The target is a lipocalin-like domain-containing protein from Planctomycetia.

Target sequence: MPAEFSNDASLVGCWRVEATDMIEGRTVSLIGGLPGEYVEFTDDGRYRVDLLDRRPSEGPFERVRSDFGPGLNFWIEGLESLITRCLYEIDGDSLTICIAGDYGPRPVAVRRDDDKLWCVKTFRRCERPRRRRK

Starting minibinder sequence: GIEDIIKRLKKLKDEVKNSKDPSEKAVRKFKRDLLDLYFEFQEEDPDPEKEAEAMKLFKKTLKAIEKLAAKN

The predicted pose of the binder on its target:
């Protein structure tokens, strides 16, 4: 990898879904939901999906180096062999994640590919929403 | 509801255990079916005992999928 590869912590924080690819009328990912819903990545290696009409989902994530850019692995708590493999790009407050559907190999480009089941989900950095009220 | 999800999860587990096809394509389809049930499960608010029962079945079904895949 070139010396300029960054391992910064810019993924950490809260992100609101702006757009998501759908395959056969459904999302292929637990990371964030539909537009307007949220995912948070914490500095201790955990993610939390805050869905407006459903229970929050959470689990571990890890950043992974790849020849094609920064990668992301995440999985559901308790189902450790169901690893979802991603490639992502951050540009300021914009996060784009390309997700391999059907637990396939990590994408090699941040782009939709229906034959490989690569779906793109875009996010905007946001403030942590208030999830608990008295 | 949660009872339907549990019933369908048991059915999926049996389908995996009875499968003779360890191909990557078949295994990935089983994993997708398991994930689809998990998404439906996330929409439920079951009592703790039903939640634990469902999670045990998710884990058992995943182990069955892994066992099938190991035959490839």
């Amino acid at each position: 990898m070139p010396a300029e590869f960054s391992n910064d912590a810019s993924l950490v924080g809260c992100w609101r879904v702006e757009a998501t690819d759908m395959i056969e009328g459904r999302t292929v990912s637990l990371i964030g939901g539909l537009p307007g819903e949220y995912v948070e990545f914490t500095d201790d290696g955990r993610y939390r999906v805050d869905l407006l009409d459903r229970r929050p989902s959470e689990g571990p994530f890890e950043r992974v180096r790849s020849d094609f850019g920064p990668g992301l692995n995440f999985w559901i708590e308790g189902l450790e062999s169901l690893i979802t493999r991603c490639l992502y790009e951050i540009d300021g407050d914009s996060l784009t994640i390309c997700i391999a559907g059907d637990y396939g190999p990590r994408p090699v480009a941040v782009r939709r590919d229906d034959d490989k089941l690569w779906c793109v989900k875009t996010f905007r950095r946001c403030e942590r929403p208030r999830r608990r009220r008295k | 509801g949660i009872e339907d999800i549990i019933k369908r999860l048991k059915k999926l587990k049996d389908e995996v255990k009875n499968s003779k096809d360890p191909s990557e394509k078949a295994v990935r389809k089983f994993k997708r079916d398991l994930l689809d049930l998990y998404f439906e499960f996330q929409e439920e608010d079951p009592d703790p005992e039903k939640e634990a029962e469902a999670m045990k079945l998710f884990k058992k079904t995943l182990k069955a999928i892994e066992k099938l895949a190991a035959k490839n």

All structures and outcomes described here come from computation, not from experiment.

## Trial 1: E43->D

Predicted affinity after E43->D stands about level with that of the starting design, which remains the baseline (the best design so far). In helix 2 of the binder, E43 rests against target R54. The shorter aspartate keeps that contact and adds a salt bridge to the same arginine. The new charge pair brings no clear benefit, and either acidic side chain appears to suit the position.

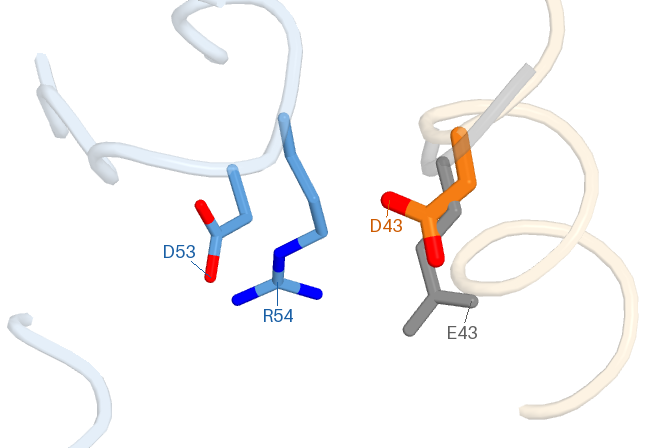
E43->D beside target D53 and R54, with the old side chain in gray, the new one in orange and target residues in blue. Only one of the repeated predictions is pictured each time, with dashes for its possible hydrogen bonds; the text counts only contacts that most of the models share.

## Trial 2: K31->W

The predicted effect of K31->W is strongly unfavorable for binding, and the change is dropped. K31, in helix 2 of the binder, lies against target L82 and Y103, plausibly through the hydrocarbon part of its flexible side chain. The variant cannot be placed reliably on the target, so its contacts are unknown. A large, rigid ring may not fit where the lysine does.

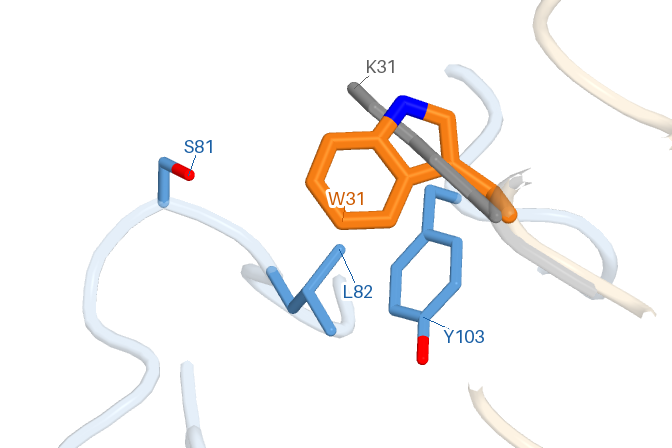
K31->W, overlaid on the earlier design's pose, with target S81, L82 and Y103.

## Trial 3: E66->D

Following E66->D, modelled binding to the target is enhanced, and the variant becomes the baseline. Binder position 66, in helix 3, hydrogen-bonds to target S81 both before and after the change, so the contacts alone do not explain the gain. One possibility is that aspartate, with one methylene fewer, holds its carboxylate at the serine with less loss of flexibility.

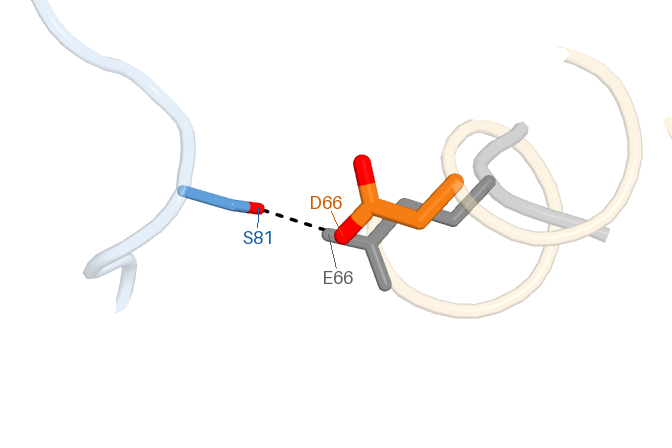
E66->D next to target S81.

## Trial 4: R28->E

If R28->E goes ahead, the baseline is expected to be by far the better binder, so arginine stays. From helix 2, binder R28 lies against target D102 and hydrogen-bonds to its backbone. Glutamate gives up these contacts and puts a negative charge near the aspartate. Binder R32 also loses its packing and salt bridge with target D102, which suggests that repulsion unsettles the wider contact with this loop.

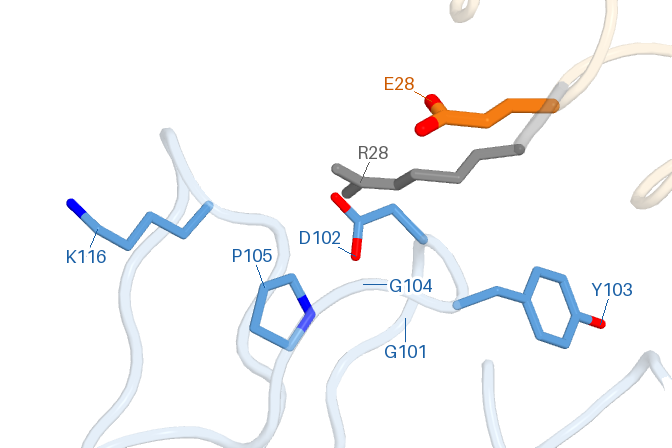
R28->E and the target stretch from G101 to P105, including D102.

## Trial 5: Q42->L

Variant Q42->L behaves in the prediction as a greatly improved binder and is adopted as the baseline. Binder Q42, late in helix 2, only grazes target R55, P56 and S57. Leucine settles against target R54, R55 and S57, and its backbone hydrogen-bonds to that of R55. Nearby, binder F39 gains a backbone hydrogen bond to target R54, although binder E43 now sits near the similarly charged target D53.

A nonpolar side chain can suit such a polar patch because arginines offer hydrocarbon stems as well as charged tips. Leucine probably uses that surface to seat the end of the helix close enough for backbone bonding.

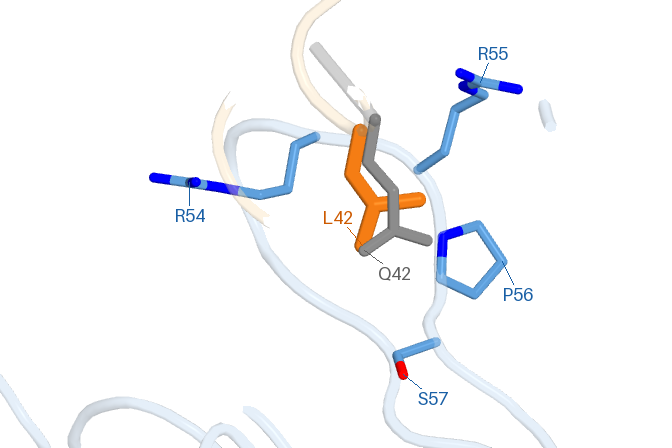
Q42->L with target R54, R55, P56 and S57.

## Trial 6: L35->E and F39->L

The variant carrying L35->E and F39->L is predicted to bind more tightly than the baseline, and both helix 2 changes are carried forward. Binder L35 contacts target Y103. Glutamate retains that contact and adds a hydrogen bond to the tyrosine, packing against target L30 and a salt bridge with target R26. At binder position 39, leucine keeps the contact with target L30 and the backbone hydrogen bond to target R54, while also reaching target V28 and S29.

Elsewhere, binder R28 trades its hydrogen bond to the backbone of target D102 for a salt bridge and comes to rest on target Y103 and G104, while binder R32 loses its bridge to D102. Better polar pairing and a closer nonpolar fit may both contribute, but neither change is tested alone.

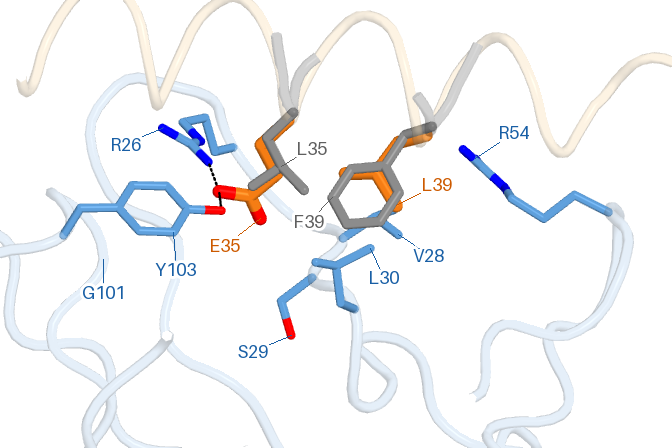
L35->E and F39->L among target R26, V28, S29, L30, R54 and Y103.

## Trial 7: L62->V

Computed affinity after L62->V falls below that of the baseline, and leucine is retained. In helix 3, binder L62 touches target L79, S81 and L82. Valine still meets the leucines but no longer reaches the serine, so it probably fills this largely nonpolar site less well. Farther away, binder E35 loses its salt bridge with target R26, and binder R32 exchanges its packing against target D102 and L117 for a salt bridge with D102.

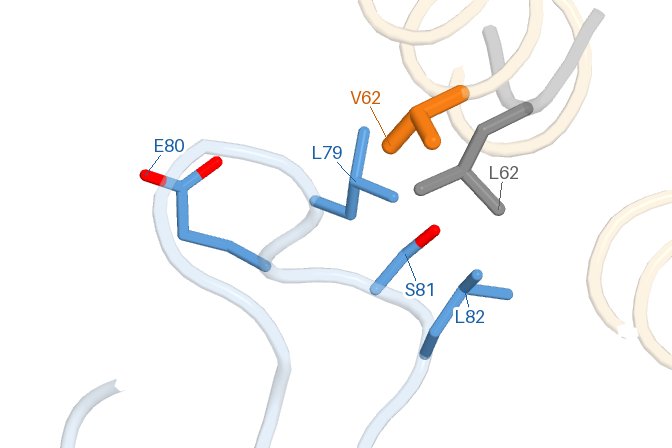
L62->V beside target L79, E80, S81 and L82.

## Trial 8: D66->Y

For D66->Y, the computed effect on binding is highly unfavorable, and the baseline keeps aspartate. Tyrosine leans on target S81 but does not reproduce the hydrogen bond made by binder D66. In helix 2, binder R28 loses contact with target Y103 and G104, and binder R32 leaves target L117 while gaining a salt bridge with target D102. Together with trial 3, this suggests that the site prefers a compact hydrogen-bond acceptor and that a bulky ring shifts the binder.

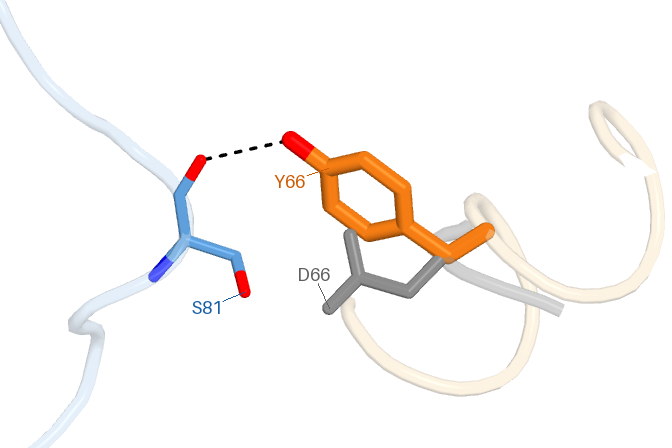
D66->Y next to target S81.

## Trial 9: Y38->V

Following Y38->V, predicted binding is reduced, and the change is set aside. Binder Y38 extends from helix 2 to the nonpolar target residues L30 and I76, whereas valine makes only glancing contact with these and with target L79. Binder L39 also loses its contact with target S29 and its backbone hydrogen bond to target R54, and the salt bridge from binder E35 to target R26 disappears. Valine is hydrophobic but appears too short to cover this patch.

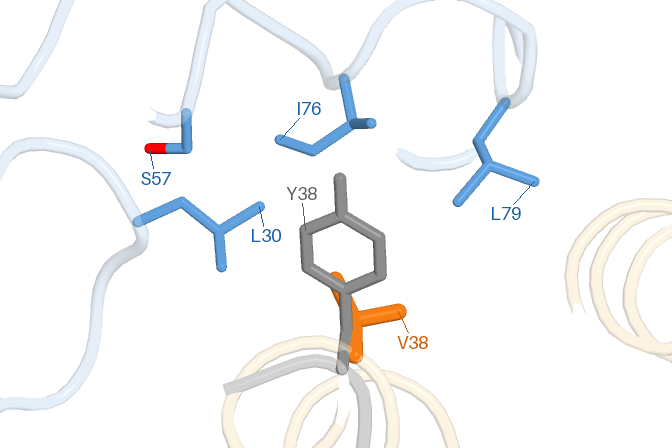
Y38->V with target L30, S57, I76 and L79.

## Trial 10: L34->W

If L34->W is made, the baseline is predicted to remain much the better binder, so the change is not kept. Binder L34, in helix 2, makes only marginal contact with target L82. No dependable bound arrangement emerges for the variant, leaving no new contacts to interpret. Tryptophan may crowd the interface or disturb the packing of the binder's own helices.

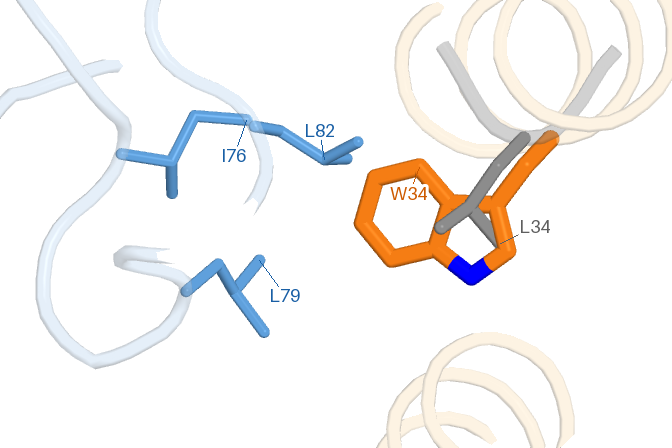
L34->W, superimposed on the earlier design's pose, with target I76, L79 and L82.

## Trial 11: R32->E

Variant R32->E is modelled as a binder roughly equivalent to the baseline, which stays as it is. In helix 2, binder R32 lies against target D102 and L117 but is also close to the positive charge of target R26. Glutamate removes that like-charge pairing and still touches D102, though it loses L117. These effects may offset each other, and charge reversal is tolerated far better here than at binder position 28.

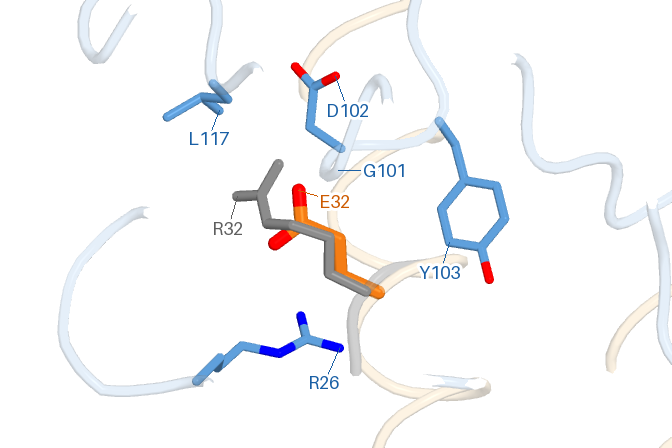
R32->E among target R26, G101, D102, Y103 and L117.

## Trial 12: E51->Q

The E51->Q variant is expected to bind about as well as the baseline and is not carried forward. Binder E51, in helix 3, forms a salt bridge with target R55, and the neutral glutamine replaces it with a hydrogen bond. Binder Y38 also loses contact with target L30. The similar outcome suggests that the negative charge at position 51 contributes little.

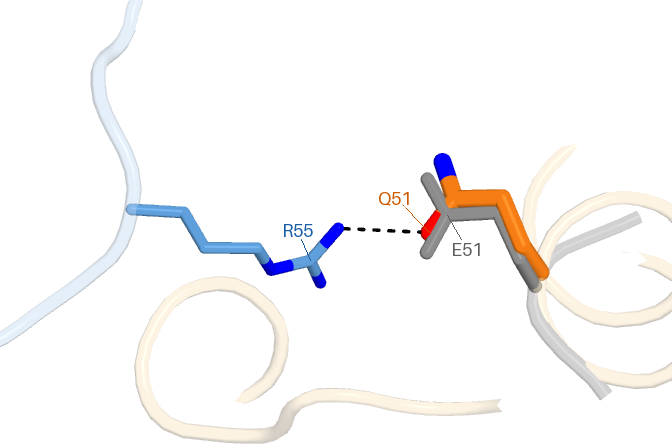
E51->Q next to target R55.

## Trial 13: R28->I and E35->K

Predicted affinity after R28->I and E35->K stands below that of the baseline, and neither change is kept. Isoleucine at binder position 28 still touches target D102, but it cannot form the salt bridge and loses target Y103 and G104. Lysine at binder position 35 stays against target L30 and Y103, without the hydrogen bond to the tyrosine or the salt bridge with target R26.

Binder R32 swaps its packing against target D102 and L117 for a salt bridge with D102, and binder L39 loses target S29. Both changes remove a charge that complements the target, a likely cause of the decline, but their shares cannot be separated.

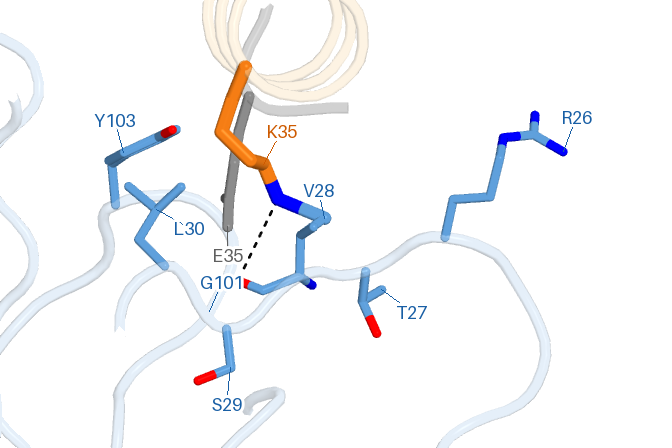
E35->K with nearby target residues, including R26, L30 and Y103.

## Trial 14: Y38->F and E44->Y

The joint effect of Y38->F and E44->Y is predicted to be about neutral for binding, leaving the baseline unchanged. Phenylalanine at binder position 38 keeps target I76 and contacts target L79 in place of L30, while binder L39 loses target S29. Binder position 44, in the loop after helix 2, hydrogen-bonds to target R55 through its backbone with either side chain. Unless the changes cancel each other, the ring at position 38 seems to matter more than its hydroxyl, and the side chain at 44 seems to matter little.

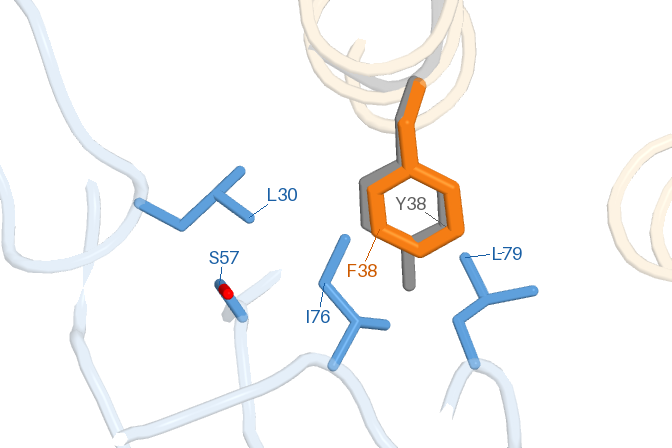
Y38->F with target L30, S57, I76 and L79.

## Trial 15: E51->R

Following E51->R, computed binding is essentially unaltered, and glutamate stays. The salt bridge with target R55 gives way to packing between the two arginines, despite their like charges. Binder E35 also loses its salt bridge with target R26, and binder L39 its contact with target S29. Acidic, neutral and basic residues thus fare alike at binder position 51, perhaps because solvent screens the charges there.

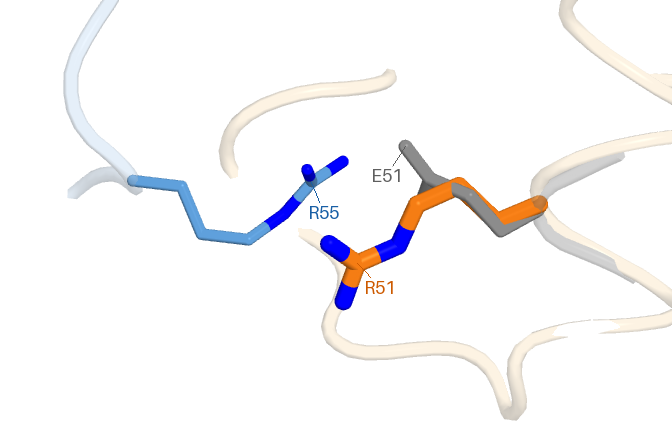
E51->R next to target R55.

## Trial 16: K31->Y and L42->I

The variant with K31->Y and L42->I is predicted to bind far less tightly than the baseline and is discarded. Tyrosine at binder position 31 touches target L82 and Y103, as lysine does. Isoleucine at binder position 42 only skims target R55 and S57, losing leucine's close packing and its backbone hydrogen bond with R55. Binder R28 loses its salt bridge with target D102 and its contacts with target Y103 and G104. New contacts from binder R32 to target D102 and from binder D45 to target R55 evidently do not compensate.

Isoleucine branches next to the backbone and may seat poorly, while the ring at position 31 may crowd its surroundings, as suspected for tryptophan. Either change, or both, could account for the loss.

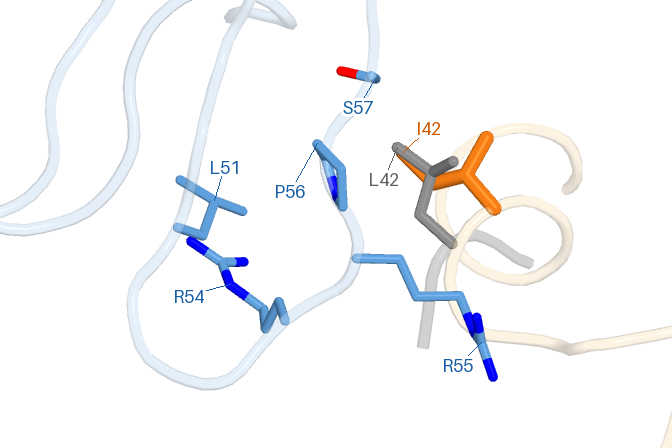
L42->I among target L51, R54, R55, P56 and S57.

## The final design and the target's preferences

The best design is the one from trial 6, which carries L35->E, F39->L, Q42->L and E66->D. It is predicted to bind far better than the starting design, and its interface is modelled with confidence.

Final sequence: GIEDIIKRLKKLKDEVKNSKDPSEKAVRKFKRDLEDLYLEFLEEDPDPEKEAEAMKLFKKTLKAIDKLAAKN

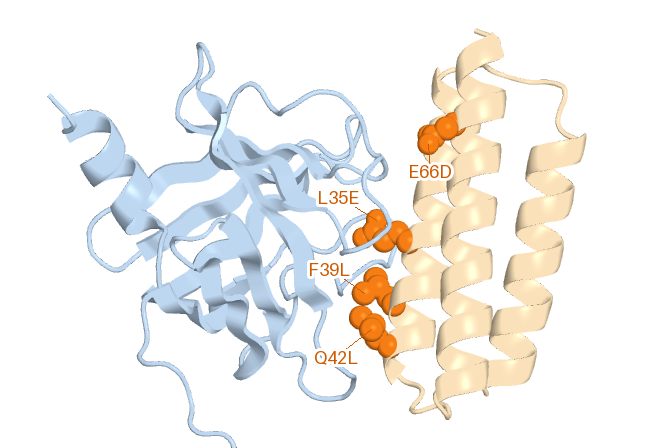
The final complex, with the target in pale blue, the binder in pale orange and side chains that differ from the start as orange spheres.

The predictions favor a binder whose helix 2 lays well-fitted nonpolar side chains across the target's loops. Leucine at binder position 42 gives the largest gain from a single change, sitting against target R54, R55 and S57 amid backbone hydrogen bonds. An aromatic ring at binder position 38 suits the patch around target I76, and leucine at position 62, in helix 3, suits target L79 and L82.

Around these, the predictions favor arginine at binder position 28 facing target D102, lysine at 31 along target L82 and Y103, and a short aspartate at 66 for target S81. Binder E35 and L39 are favored as a pair, against target R26, V28 to L30, and Y103. Binder positions 32, 43 and 51, and probably 44, tolerate the changes tried, so a modelled salt bridge is not by itself a sign of importance. The changes to avoid are a negative charge at binder position 28, shortening to valine at 38 or 62, and bulky aromatic rings at 31, 34 or 66.